# Reshaping a nanobody against an Oscillospiraceae DNA-packaging protein

The target, a DNA-packaging protein from Oscillospiraceae or possibly one domain of it: MLTVQDLRAYLRLTSDKLDQEIQDTMDAAKLDLASAGMNDVDNALVDMAIKLYARWKFNYADKADQYRRDYQELKAALALVYPQGEEDQNV

The starting nanobody: DVQLVESGGGLVHPGGSLRLSCAASGRTSSIAARGWFRQAPGKDREFVAAILVSFNIPYYADSVQGRFTISRDNDKNSVYLQMNSLKPEDTAVYYCAASTLYQYGDEYSSRKYWGRGTQVTVSS

Here is the predicted structure of the unmutated complex.
Amino acid sequence: MLTVQDLRAYLRLTSDKLDQEIQDTMDAAKLDLASAGMNDVDNALVDMAIKLYARWKFNYADKADQYRRDYQELKAALALVYPQGEEDQNV
Amino acid sequence: DVQLVESGGGLVHPGGSLRLSCAASGRTSSIAARGWFRQAPGKDREFVAAILVSFNIPYYADSVQGRFTISRDNDKNSVYLQMNSLKPEDTAVYYCAASTLYQYGDEYSSRKYWGRGTQVTVSS
Repeated sequence: MLTVQDLRAYLRLTSDKLDQEIQDTMDAAKLDLASAGMNDVDNALVDMAIKLYARWKFNYADKADQYRRDYQELKAALALVYPQGEEDQNV
Repeated sequence: DVQLVESGGGLVHPGGSLRLSCAASGRTSSIAARGWFRQAPGKDREFVAAILVSFNIPYYADSVQGRFTISRDNDKNSVYLQMNSLKPEDTAVYYCAASTLYQYGDEYSSRKYWGRGTQVTVSS
């Protein structure tokens, strides 16, 4: 299970002064992923998506745009694996 | 903007094999994942297998792990599902699926595309 401490380390932060912002970011990522069908899933790819989301929101290494794109791409891919129960049969 | 066409379905005996194919056309560079779903009569459509394009990682439902293999041929814009050790409970219409990522200005959108399905029947 991914923790605030794990994300702090992943963002290369050494103090806990931003831990509330990290927690809020993690909660926001989980809600966004839930809208794509990823609800309460303990999965390494979901953890990767949360990490990408956090790097996007914290502008890690001044590359926020790259992390946003990677996050959106991984989210789109995972949405195929975890369908929301929609019955859309497009041809 | 993506069209998917399945082929390769049919009738086989238990323990047999089939290979399903899915060709994609249109804006195939936008595809983030390719996959297969199936729906048996009176049941909900269920996930079978997918491949995450940028990561080249296959992912399988527990019920088919070790028996089915998903693969890609990028030159033909195709994915395949090799189905071995088939059982009567694998009987279903199999659907090819894709998810896409599009960028419009500063916004991203994602869409799912489905083929029309191919029947697989496993019967003694």

Numbering runs sequentially along each chain, with no antibody scheme. The site is largely helical. Target L45, L74, A77, L80 and V81 form a hydrophobic patch that meets CDR1, CDR2 and the framework, while CDR3 reaches from target A79 and A76 to the polar R68, R69, Q72 and E73. All structures and binding effects here come from computation, not experiment.

## 1. A98M/K112H

A98M/K112H leaves the ranking essentially unchanged. Binder residue 98 only grazes target L80 as either alanine or methionine. H112 gives up the lysine's hydrogen bond to the target A79 backbone but adds contact with L80, perhaps an even trade. The starting design remains the current lead.

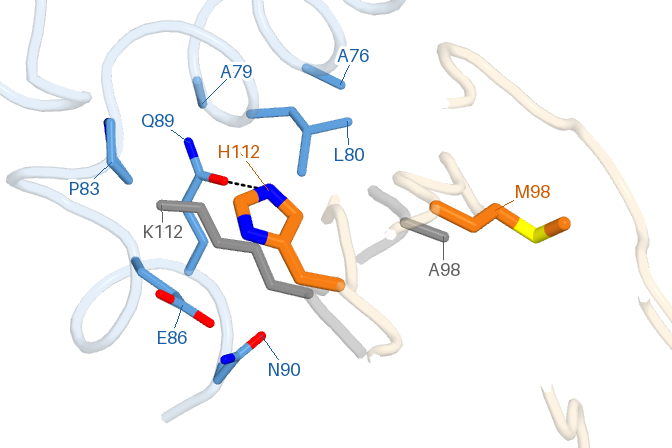
K112H and A98M near target A79 and L80, with old side chains gray, new ones orange and target residues blue. Here and below, any dashes link polar atoms that lie close in one sampled model; the text follows the consensus of the predictions, so the two can differ.

## 2. Y108E/K112I

With Y108E/K112I, the nanobody is predicted to bind more weakly. Y108 lies against target R68, R69 and Q72; glutamate forms a salt bridge with R68 and keeps Q72, but loses R69. I112 touches target L80 and cannot hydrogen-bond to A79. An exposed salt bridge probably does not repay these losses.

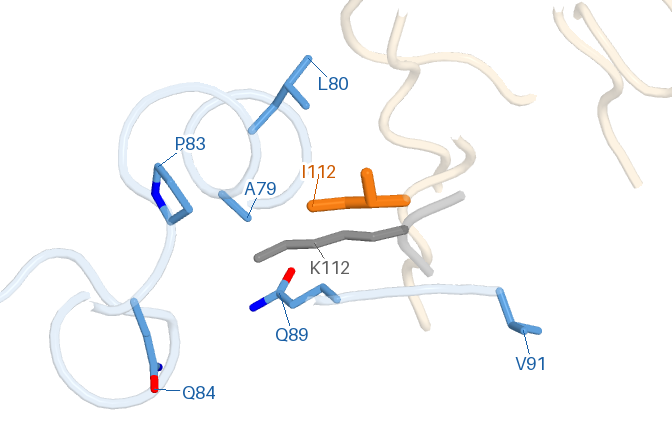
K112I beside target A79 and L80.

## 3. A33F/Y108S

A33F/Y108S ranks far lower, and no reliable binding mode emerges. In the current lead, A33 sits against target A77 and L80, where a phenyl ring may not fit. Serine, meanwhile, is too short to cover the surface that Y108 does. Either could be responsible.

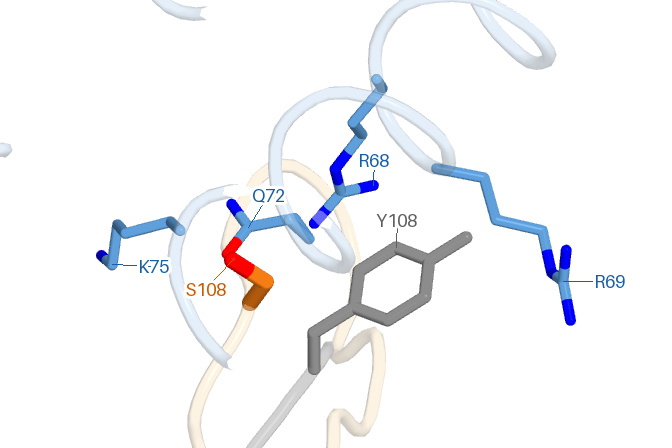
Y108S, with the variant laid onto the earlier design's pose, near target R68, R69 and Q72.

## 4. L52I/Y59I

The modelled interface improves with L52I/Y59I, which becomes the current lead. In CDR2, I52 keeps target A77 but lets go of L45. I59 picks up L45 and retains V81, while losing the tyrosine's hydrogen bond to target Y82. Binder S54 also loses its bond to target E73, and binder F37 its contact with P83. Branched aliphatic side chains may suit this hydrophobic patch, though the contacts alone do not explain the gain.

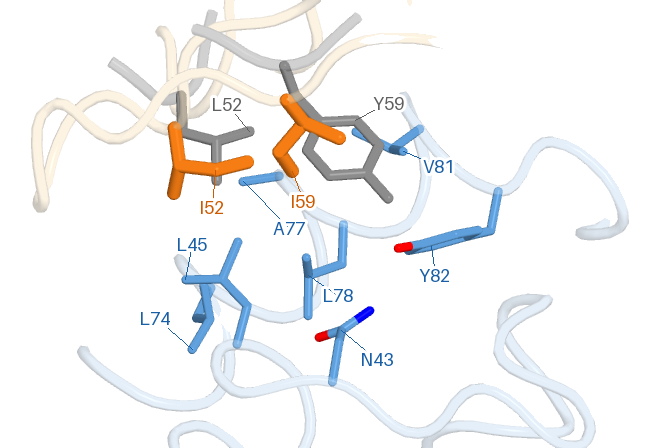
L52I and Y59I among target L45, A77, V81 and Y82.

## 5. A32I/A33I/E107A

For A32I/A33I/E107A, the predicted effect is negative. I32 adds target A76 to its contacts with E73 and A77, I33 keeps A77 and L80, and residue 107 stays marginal. In CDR3, however, S99 and K112 lose their hydrogen bonds to the target backbone, and L101 leaves target A76. The extra bulk in CDR1 may be levering CDR3 off the helix.

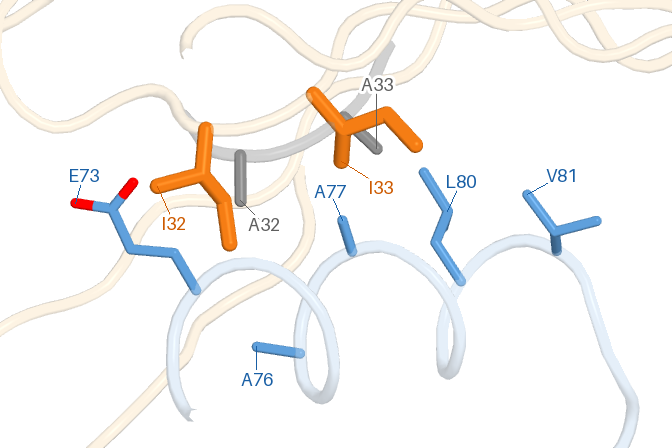
A32I and A33I facing target E73, A76, A77 and L80.

## 6. F55Y/S99N/K112R

F55Y/S99N/K112R is predicted to bind more tightly and takes over as the current lead. Y55 covers target M48 and L74 as phenylalanine did. N99 keeps the hydrogen bond to the target A76 backbone and also reaches L80, while R112 preserves the lysine's bond to A79 and its contact with L80. Binder S54 regains its bond to target E73. These conservative replacements seem to add packing without sacrificing polar anchors, though their shares cannot be separated.

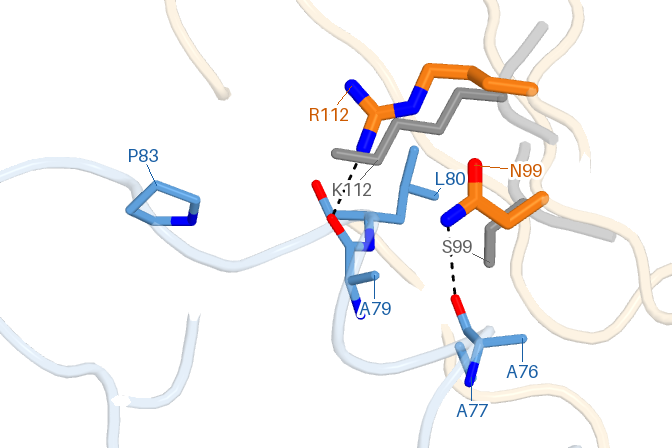
K112R and S99N alongside target A76, A79 and L80.

## 7. L101H/Y108T/R112V

The modelled interface deteriorates sharply with L101H/Y108T/R112V, leaving no dependable pose. Histidine puts a polar ring where L101 rests on target Q72, E73 and A76. Threonine removes the aromatic face at 108, and valine cannot reproduce the R112 bond to target A79. CDR3 probably loses its footing along much of its length.

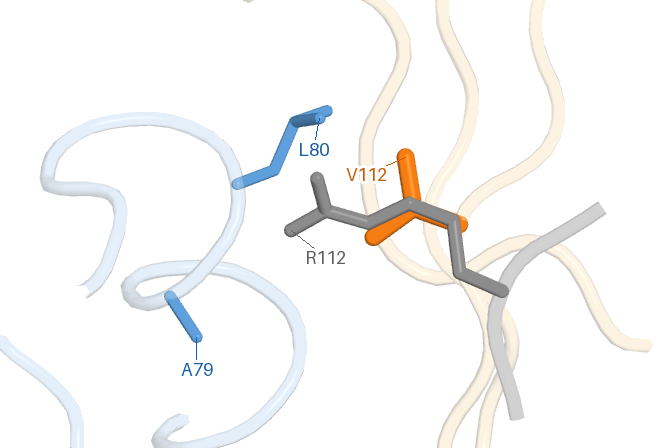
R112V next to target A79 and L80.

## 8. A33M/I59Q/D106E

A33M/I59Q/D106E ranks much lower, without a trustworthy placement on the target. Methionine may crowd target A77 and L80, and glutamine brings an amide to the hydrophobic L45 and V81. Binder D106 bonds to target R68 through its backbone, which glutamate could in principle do too, so the other replacements are likelier culprits.

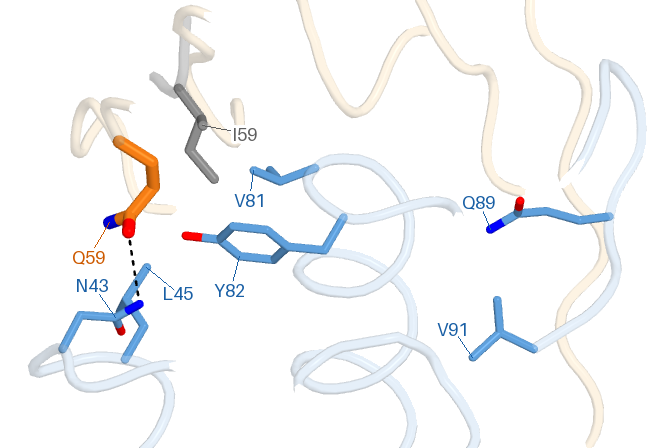
I59Q near target N43, L45 and V81.

## 9. Y55Q/P58F/N99R

Y55Q/P58F/N99R is predicted to bind worse, and the pose shifts. Q55 touches target L45 in place of M48 and L74. R99 lies along target A76, A79 and L80 but lacks the asparagine's backbone hydrogen bond, and binder S54 loses its bond to E73. Residue 58 makes no consistent contact either way, although removing proline could loosen CDR2. The lost ring and hydrogen bonds plausibly outweigh the new contacts.

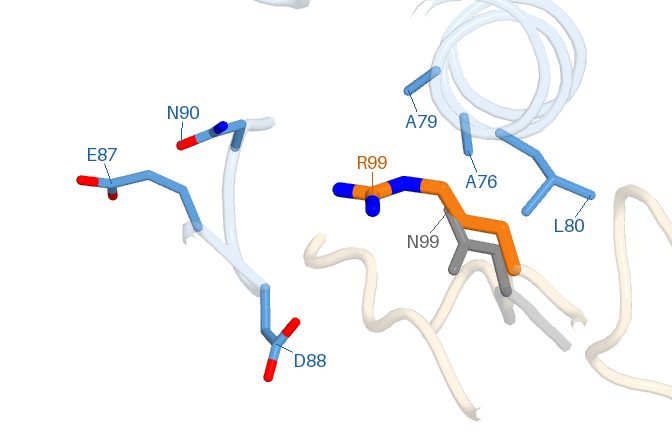
N99R beside target A76, A79 and L80.

## 10. S54P/L101I

S54P/L101I makes no appreciable difference to the ranking, so the current lead stands. P54 replaces a hydrogen bond to target E73 with simple packing, and I101 touches target Q72, E73 and A76 just as leucine does. This suggests that the serine's bond is dispensable and that 101 accepts either aliphatic shape.

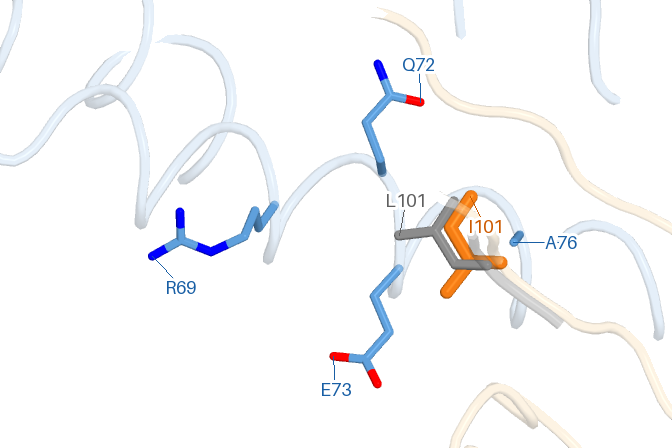
L101I against target Q72, E73 and A76.

## 11. R34S/D106N/Y108I

The predicted effect of R34S/D106N/Y108I is strongly negative. Residue 34 remains at the fringe of target L80, and N106 keeps its backbone bond to target R68 while also resting against it. I108 exchanges R68 for E73, and binder L101 comes away from target Q72 and A76. CDR2 gains hydrophobic contacts but loses the S54 bond. Removing the tyrosine ring, along with a negative charge near R68, may unseat CDR3.

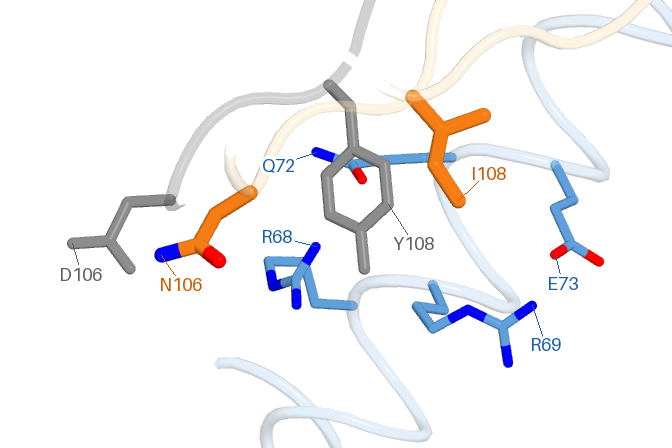
Y108I and D106N opposite target R68, R69, Q72 and E73.

## 12. I52L/Y55F/N99Y

I52L/Y55F/N99Y ranks far below the current lead and cannot be placed with confidence. The replacements at 52 and 55 restore starting residues that supported a pose, so suspicion falls on Y99. Its ring is probably too large for the spot where asparagine bonds to target A76 and touches L80.

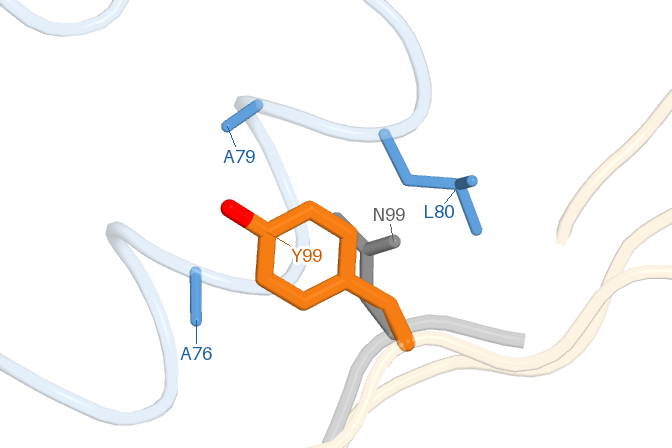
N99Y by target A76, A79 and L80.

## 13. I52V/S54T/I59P

With I52V/S54T/I59P, the nanobody is predicted to bind much more weakly. V52 still touches target A77, but T54 merely brushes E73. P59 keeps target V81 and loses L45, which binder I57 also leaves, although Y55 now reaches it. Thinner coverage of L45 and a proline disturbing the strand at 59 are plausible causes.

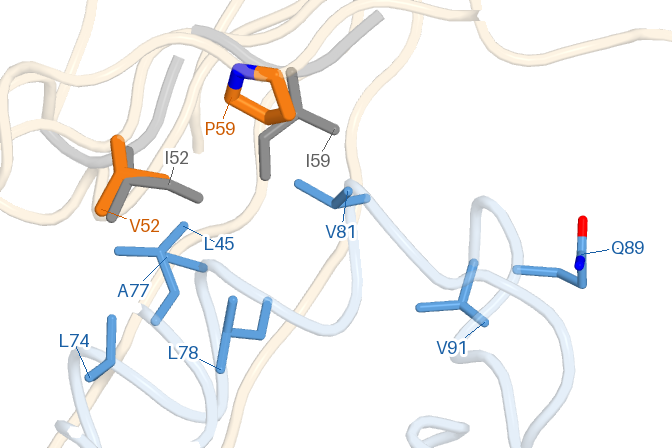
I52V and I59P near target L45, A77 and V81.

## 14. A32V/R34M/I59Y

A32V/R34M/I59Y ranks higher and becomes the current lead. V32 adds target A76 to E73 and A77, while M34, like arginine, scarcely meets L80. The restored Y59 keeps target L45 and V81 and now both touches and hydrogen-bonds to N43. Binder F37, A50 and I52 gain contact with target P83, L80 and L45, respectively, though S54 loses its E73 bond and L101 leaves A76.

The hydrophobic patch appears more fully covered. Tyrosine's return also hints that the gain in variant 4 owed more to I52, or that the preference at 59 depends on its neighbours.

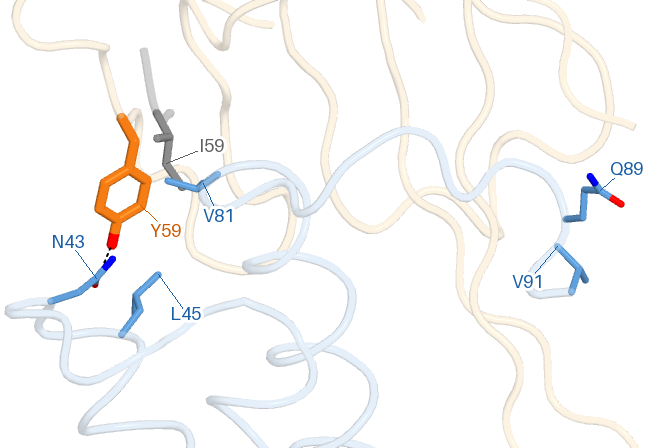
I59Y with target N43, L45 and V81.

## 15. A33W/S110N/R111K

A33W/S110N/R111K has a large negative predicted effect, and no credible pose remains. Binder S110 only skims target A76, and R111 has no persistent target contact. The likeliest problem is therefore tryptophan, forced into the space alanine occupies against target A77 and L80.

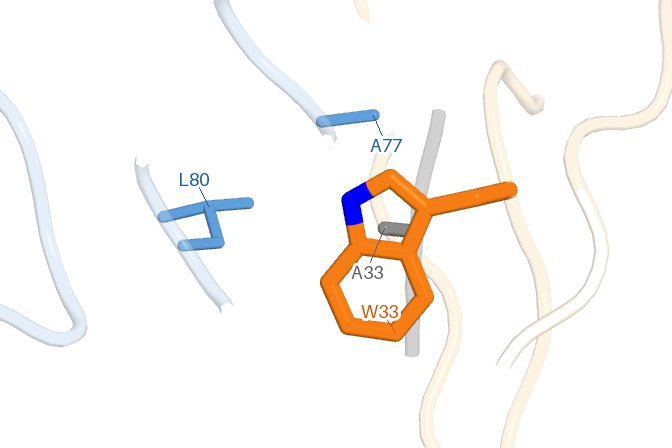
A33W facing target A77 and L80.

## 16. M34L/N99S

The modelled interface deteriorates with M34L/N99S. Residue 34 stays peripheral to target L80. S99 still bonds to the target A76 backbone but no longer reaches L80. That loss supports a packing role for asparagine, although L34 could also act within the nanobody itself.

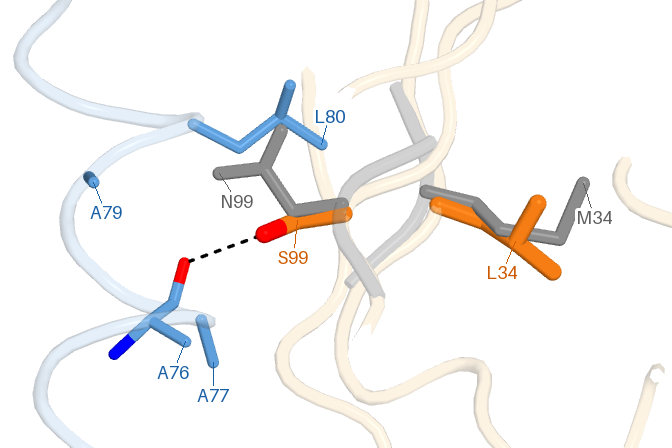
N99S and M34L near target A76 and L80.

## 17. V32T/A33Q

V32T/A33Q is predicted to bind far worse, with no convincing pose. Threonine swaps a methyl for a hydroxyl against target E73, A76 and A77, and glutamine adds length and polarity against A77 and L80. Burying these polar groups is probably costly.

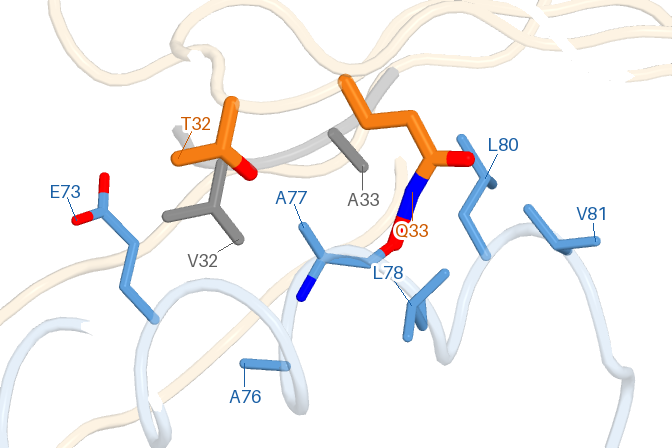
A33Q and V32T opposite target E73, A76, A77 and L80.

## What this target wants

The best design is variant 14, which carries A32V/R34M/L52I/F55Y/S99N/K112R relative to the start. It ranks far higher than the starting nanobody, and its interface is modelled with confidence.

Its sequence: DVQLVESGGGLVHPGGSLRLSCAASGRTSSIVAMGWFRQAPGKDREFVAAIIVSYNIPYYADSVQGRFTISRDNDKNSVYLQMNSLKPEDTAVYYCAANTLYQYGDEYSSRRYWGRGTQVTVSS

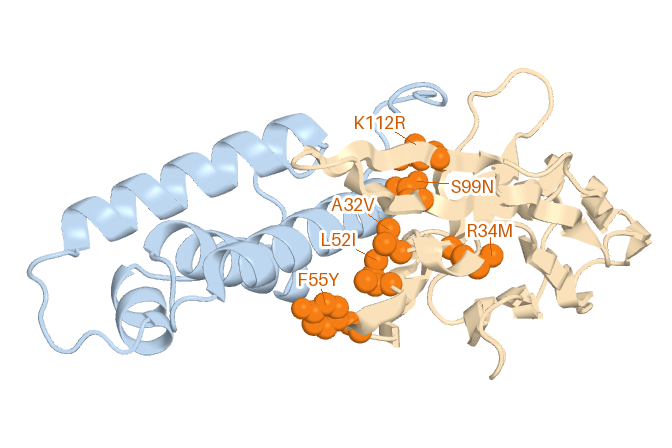
The final complex, with the target pale blue, the binder pale orange and side chains that differ from the start as orange spheres.

The predictions favor close hydrophobic coverage of target L45, A77, L80 and V81. In CDR1, that means a modest nonpolar residue such as valine at 32 and alanine at 33. In CDR2, it means isoleucine at 52 and 57, an aromatic at 55 over target M48 and L74, and tyrosine at 59, which also bonds to N43. Framework F37 and F47 extend the coverage to target P83, and W114 bonds to D88.

In CDR3, they favor side chains that both bond to the target backbone and touch L80: asparagine at 99 for A76, and arginine at 112 for A79. Leucine or isoleucine suits 101, and tyrosine at 108 spans target R68, R69 and Q72, beside the backbone bond from binder D106.

The changes to avoid are enlarging A33, replacing Y108 with a smaller residue, putting a bulky side chain at 99, and bringing glutamine or proline to 59. Each appears only in lower-ranking variants, but always alongside other replacements, so these preferences remain inferences.